Designing a minibinder for a bacterial DUF3221 protein

An exposed strand edge lined with oily side chains poses a double chemical problem. Its backbone offers hydrogen bonds that demand precise alignment, while its side chains offer an uneven nonpolar surface that a partner can cover only by matching its shape. The target here, a bacterial DUF3221 domain-containing protein, presents such a site. Every structure and outcome below is computed, and nothing has been measured in a lab.

The target sequence is: MKIILLTSFLILFFLQGCEKGYFGSPAPIKKLLENPREYDNRAVYIEGEVNEVFSLFVIKYFTVKDSTGEIIVVTDRILPKKGEKIKVRGRVAEAFSVGDKTLTVFKEERD

The starting design is a 94-residue minibinder: SSPEEIVEMIIVALDRIFRRIERGDDDDHHDEDFGFIYYGKLSEQTIYVILSMLEDFIRDNNIDTDVVRRIIDRYDLSPEIRELLEELIRRIEQ

Computed backbone of the complex, before any changes:
């Protein structure tokens, strides 16, 4: 009786912990690129394949490509490998822009 | 290395990356000429991402923009990179 109740409680607790936003539906990358203001101040998920990887001192980024587009992901974490399939949580941001050119990036966030 | 030394190294590397992009030498390879390792293709987007992250680094470390000005004055940077760094200074000082 007591062992069964403890096991059920641990299972319920474990299931609740899995919902820390890691399982949210990914946004299509094209939508982030076409209307970045819609995503102001909101964390979203993207999912796709790592295409390019770059590191220079504290500056680290990679690209993620899904069926709709490709976006630059800036990060302070360990870089993934080219070809890796990943799901990334982050926020859309305008990178450094000059004139009428604007570059949209995805800033990776920790869980 | 101090945050100011990191800024200096990033600015020098940024100019060298820009010069490689201008030459069309943006192949997917390691390049040890900088004393650093990078992967993937270099593009105009690479320049703007580096500038964006450099701006964040300067703000996060409370680095005086006069440090950036002294670096600009010390090195013979390409005119394009100089203009972008002057814009970065203006953005921080607003």
């Amino acid at each position: 009786m007591k062992i069964i109740l403890l096991t059920s409680f641990l299972i319920l607790f474990f299931l609740q912990g899995c919902e820390k936003g890691y399982f949210g539906s990914p946004a299509p990358i094209k939508k982030l690129l076409e209307n970045p203001r819609e995503y102001d101040n909101r964390a979203v998920y993207i999912e796709g394949e790592v295409n390019e990887v770059f590191s220079l001192f504290v500056i680290k980024y990679f690209t993620v490509k899904d069926s709709t587009g490709e976006i630059i992901v800036v990060t302070d974490r360990i870089l993934p490998k080219k070809g890796e399939k990943i799901k990334v949580r982050g926020r859309v941001a305008e990178a450094f822009s000059v004139g009428d050119k604007t570059l949209t990036v995805f800033k990776e966030e920790r869980d | 290395s101090s945050p100011e030394e990191i800024v200096e190294m990033i600015i020098v590397a940024l100019d060298r990356i820009f010069r490689r992009i201008e030459r069309g030498d943006d192949d997917d390879h390691h390049d040890e000429d900088f004393g650093f390792i990078y992967y993937g293709k270099l593009s105009e987007q690479t320049i703007y991402v580096i500038l964006s992250m450099l701006e964040d680094f300067i703000r996060d470390n409370n680095i005086d923009t006069d440090v950036v000005r002294r670096i600009i004055d010390r090195y013979d940077l390409s005119p394009e990179i100089r203009e972008l760094l002057e814009e970065l200074i203006r953005r921080i000082e607003q």

At the outset, the binder's second helix lies across target residues including Phe54, Ile59, Tyr61 and Ile72. Its first helix meets the target's Leu56, Phe57 and Ile59, while its second and fourth helices gather around Phe96 on a target loop. Each candidate is built on the current lead, meaning the best design so far, and is compared with it.

The first candidate carries A13G, and as a result predicted affinity increases. Ala13, in the binder's first helix, rests against target Leu56, whereas glycine only grazes it. Elsewhere, binder Ile6 reaches target Val58, binder Phe34 settles against target Leu56 and Phe57, and binder Phe36 lets go of that Phe57. Glycine usually destabilizes a helix, but removing a methyl group here may let the neighbors fit more closely. This becomes the current lead.

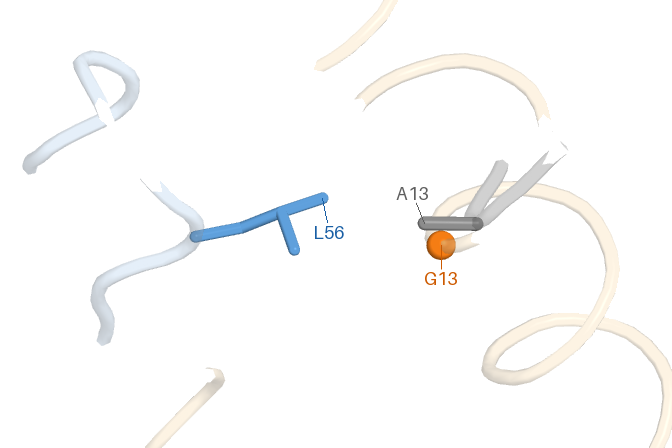
A13G beside target Leu56, with the old side chain in gray, the new one in orange and the target in blue. The close-ups each come from a single predicted structure, whose polar contacts are dashed; only those that persist from model to model count as bonds in the text.

Variant I37R/R91V behaves, in the prediction, as a binder equivalent to the current lead. Position 37, in the binder's second strand, hydrogen bonds to target Ser55 backbone to backbone, which arginine does just as isoleucine does. In the fourth helix, Val91 gives up the contact Arg91 makes with target Phe96. Binder Leu51 and Ser52 also come off that ring, while binder Glu87 and Leu88 pick up target Val98, so gains may offset losses. Neither substitution is kept.

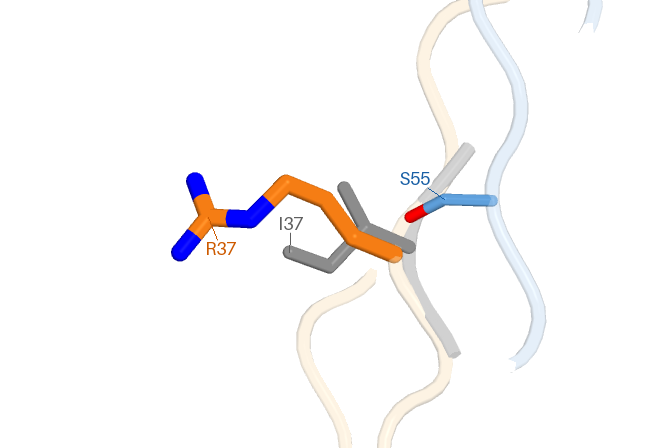
I37R and target Ser55.

The predicted effect of D33E on binding is neutral. This binder loop position makes no lasting contact with the target as either aspartate or glutamate, and the extra methylene leaves its charge unchanged. Asp33 stays.

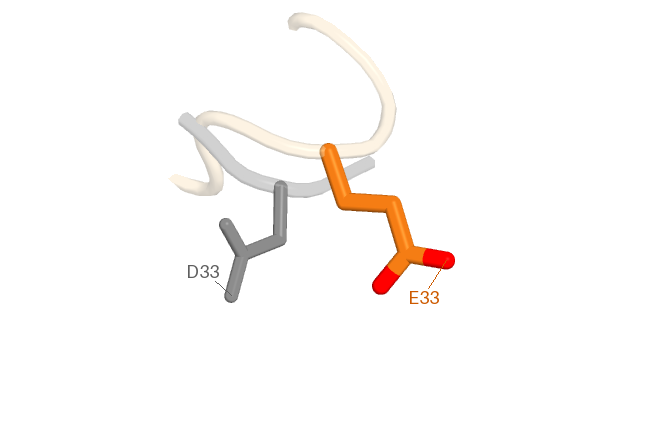
D33E, with no target residue near enough to draw.

When I37S/L84F is applied, the modelled hold on the target weakens sharply. Binder Ser37 keeps the backbone bond to target Ser55. In the fourth helix, Leu84 only skims target Phe96 and Val98, and the larger phenylalanine finds no stable contact. Binder Ile6 and Phe34 also lose target Val58 and Leu56, respectively. Serine may support the strand less well, or the ring may disturb the binder's helices, but the two effects cannot be separated. Both substitutions are dropped.

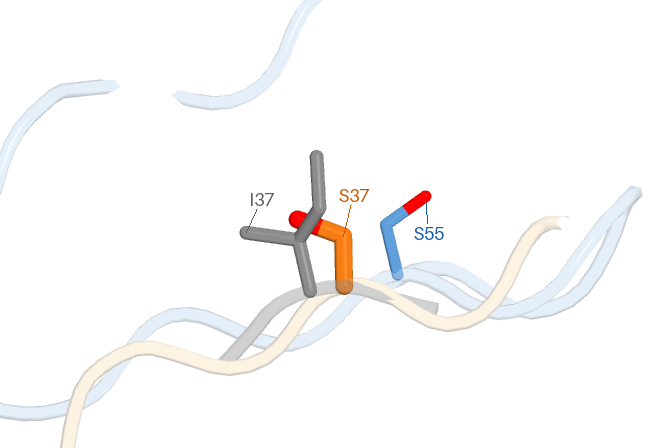
I37S next to target Ser55.

In the Y39E variant, the computed bond with the target is about as strong as in the current lead. Tyr39, on the binder's second strand, shares a backbone hydrogen bond with target Val53 and leans on target Val53 and Lys82. Glutamate keeps the hydrogen bond and the lysine contact but loses the packing against valine, suggesting that the ring adds little. The lead is unchanged.

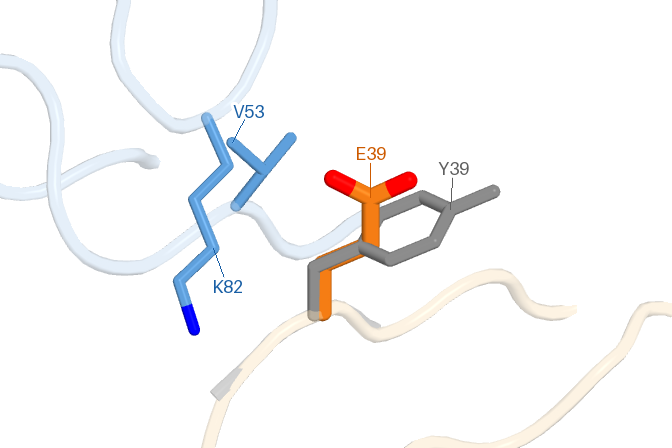
Y39E with target Val53 and Lys82.

The next substitution is V49A, and predicted affinity holds. In the binder's second helix, alanine still reaches target Tyr61 and Ile72, as valine does. Binder Tyr48 gains target Leu103 and binder Met53 gains target Tyr61, so the neighbors may make up for the smaller side chain. The lead retains Val49.

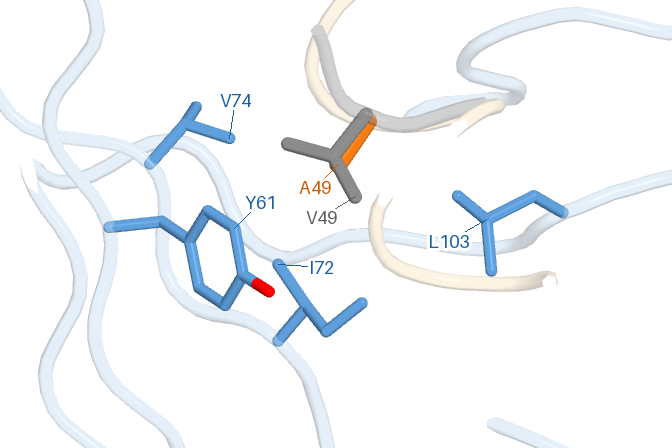
V49A among target Tyr61, Ile72, Val74 and Leu103.

Variant G40K is predicted to be a compromised binder. Gly40, in the loop after the binder's second strand, barely reaches target Glu52. Lysine lies against target Glu52 and Tyr61, forming a salt bridge with the former and a hydrogen bond with the latter. These added contacts do not explain the decline. Perhaps the loop needs glycine's flexibility, or stripping water from lysine costs more than the new bonds repay. Gly40 stays.

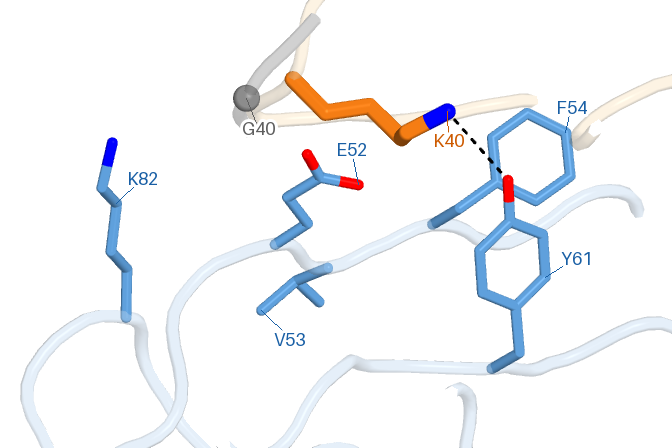
G40K with target Glu52, Val53, Phe54, Tyr61 and Lys82.

For I37L, the computed effect on binding is neutral. Leucine preserves the binder strand's backbone bond to target Ser55, and another backbone bond appears between binder Gly35 and target Phe57 without any clear benefit. As with arginine earlier, the pairing seems not to depend on isoleucine itself. The substitution is not carried forward.

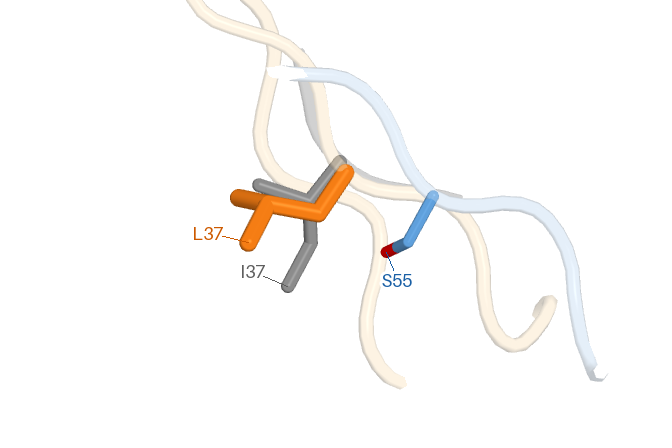
I37L alongside target Ser55.

When Y38N/E87I is applied, contact with the target is expected to strengthen. On the binder's second strand, Asn38 touches target Phe54, as tyrosine does. In the fourth helix, Glu87 hardly meets target Phe96, but isoleucine nestles against both Phe96 and Val98. Binder Gly35 and Ser52 gain hydrogen bonds to the backbones of target Phe57 and Phe96, respectively, while binder Phe34 draws away from target Leu56 and Phe57. Replacing a charge with hydrocarbon beside an oily loop is a plausible benefit, although neither substitution is tested alone. Both join A13G in the new current lead.

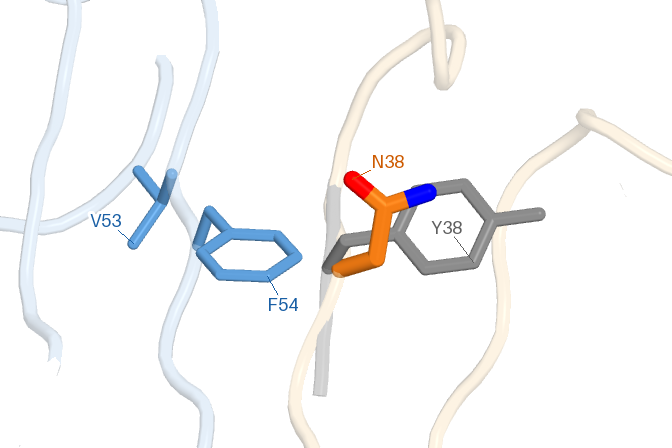
Y38N with target Val53 and Phe54.

In the I37G/V49T variant, the predicted bond with the target is far weaker than in the current lead. Binder Gly37 loses the backbone bond to target Ser55, and its neighbors loosen too: Gly35 releases target Phe57, and Phe36 and Asn38 leave target Phe54. In the second helix, Thr49 keeps target Tyr61 but loses Ile72. A flexible glycine may fray the strand, and threonine brings a hydroxyl to a largely nonpolar patch that tolerates alanine. Either could contribute, and neither is kept.

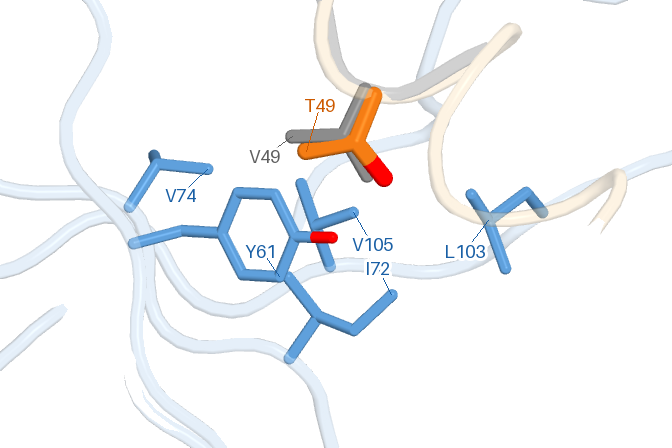
V49T among target Tyr61, Ile72, Val74, Leu103 and Val105.

With M9R/F36I, modelled affinity holds. In the binder's first helix, Arg9 lies against target Phe57 as methionine does, plausibly because both have long, flexible side chains. On the second strand, changing Phe36 to isoleucine trades target Phe54 for target Leu56, one nonpolar partner for another. Binder Ile6 loses target Val58 at no evident cost. The lead stays as it is.

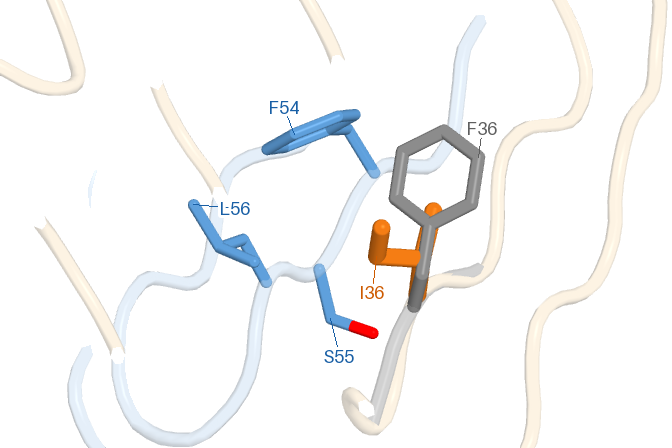
F36I with target Phe54, Ser55 and Leu56.

Variant G35H is predicted to bind about as well as the current lead. Histidine keeps this binder loop's backbone bond to target Phe57 and also rests against that residue. There is evidently room for a ring, but the extra contact brings no clear gain, and Gly35 stays.

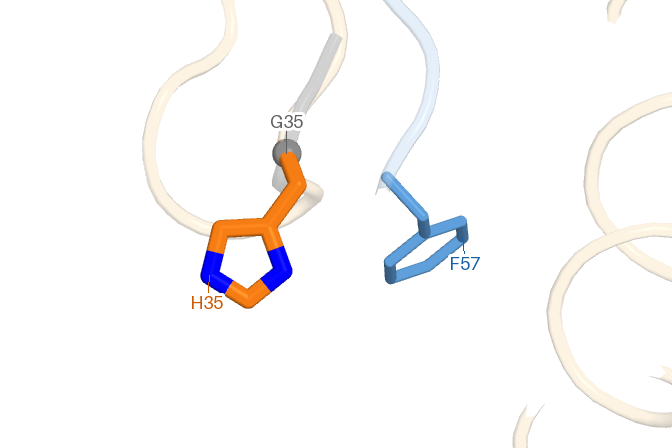
G35H beside target Phe57.

The effect of I10R/L54F on predicted binding is severely detrimental. In the current lead, Ile10 of the first helix presses on target Ile59, and Leu54 of the second helix just brushes it. The candidate cannot be placed reliably on the target, so its new contacts are unknown. A charge in this oily region, or a bulky ring crowding the helices, could be responsible. The pair is discarded.

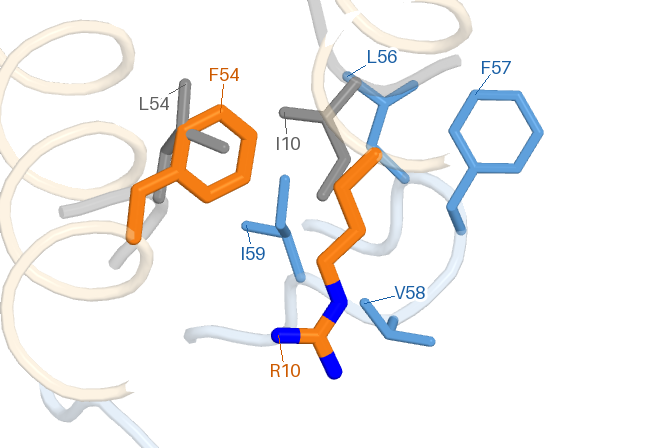
I10R/L54F with target Leu56, Phe57, Val58 and Ile59.

When L14K/F34H is applied, the computed grip on the target weakens greatly. Position 14, in the binder's first helix, makes only glancing contact with target Leu56 as either leucine or lysine. Binder loop residue 34 loses its faint contact with target Phe57 on becoming histidine. Such small changes do not account for so large a drop, though the original nonpolar residues may help hold the binder's own fold together. Both remain in the lead.

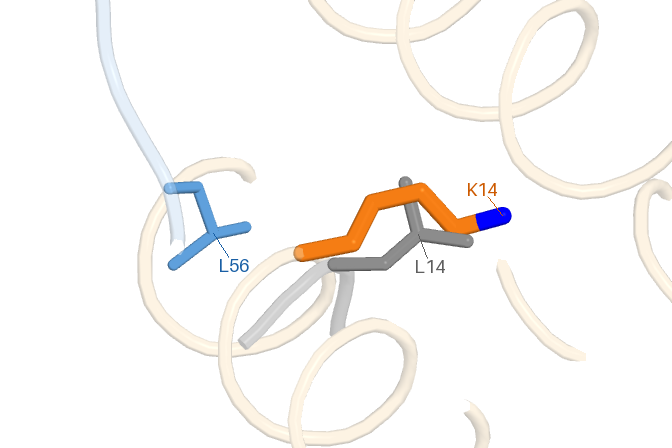
L14K near target Leu56.

In the D26V variant, the bond with the target is expected to be about as strong as in the current lead. Neither aspartate nor valine engages the target steadily from this binder loop, which probably explains why removing the charge matters little. Asp26 stays.

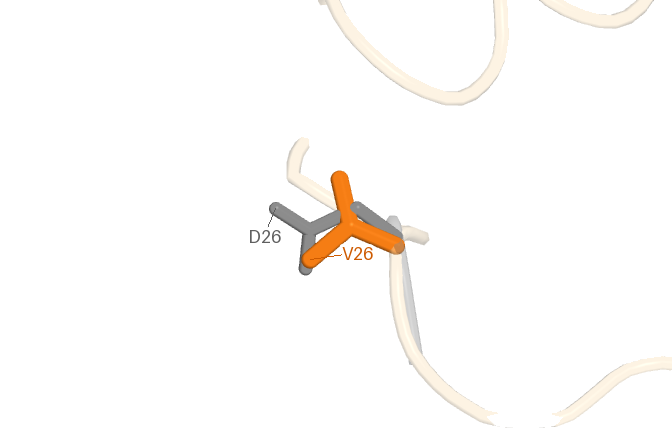
D26V, with no target residue close enough to show.

As a result of T46F/L51A, predicted affinity decreases steeply. Both positions are in the binder's second helix. Thr46 fits against target Phe54 and Tyr61 and hydrogen bonds to that tyrosine, while Leu51 helps cover target Phe96. No dependable arrangement of the complex emerges after the change. Phenylalanine lacks threonine's hydroxyl and may be too large for the space, and alanine offers much less nonpolar surface than leucine, but their shares of the loss are unknown. Neither is kept.

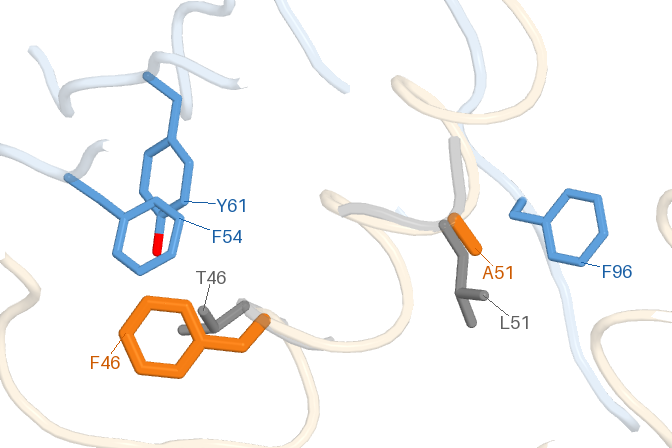
T46F/L51A with target Phe54, Tyr61 and Phe96.

The best design overall is A13G/Y38N/E87I. It is predicted to bind far better than the starting design, and its interface is modelled with confidence.

Its sequence is: SSPEEIVEMIIVGLDRIFRRIERGDDDDHHDEDFGFINYGKLSEQTIYVILSMLEDFIRDNNIDTDVVRRIIDRYDLSPEIRELLEILIRRIEQ

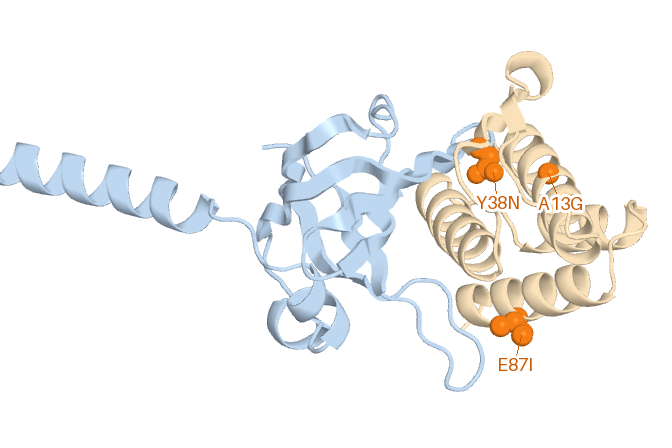
The final complex, with the target in pale blue, the binder in pale orange and the side chains changed by A13G/Y38N/E87I as orange spheres.

The predictions favor a binder that pairs with the target's strand edge and covers the nonpolar surface around it. Binder positions 35, 37 and 39 supply backbone hydrogen bonds to target Phe57, Ser55 and Val53, respectively. Their side chains can vary, with histidine tolerated at 35, leucine or arginine at 37 and glutamate at 39. Serine and glycine at 37 deserve caution, although each appears only alongside another substitution.

On the helices, the favored design keeps nonpolar Ile10 against target Ile59 and tiny Gly13 near target Leu56. It places compact, hydrogen-bonding Thr46 at target Phe54 and Tyr61, and a small nonpolar residue at 49 against target Tyr61 and Ile72. Binder Tyr48, Leu51, Ile87 and Leu88 give target Phe96 a hydrophobic surround, while binder Glu44 and Asp56 form salt bridges with target Lys101 and Lys107, whose value is untested.

The predictions argue against lysine in place of binder Gly40, despite the contacts it adds. With less certainty, because the evidence comes from paired substitutions, they also discourage positive charge at binder positions 10 and 14, bulky rings at 46, 54 and 84, more polar residues at 34 and 49, and a shortened side chain at 51.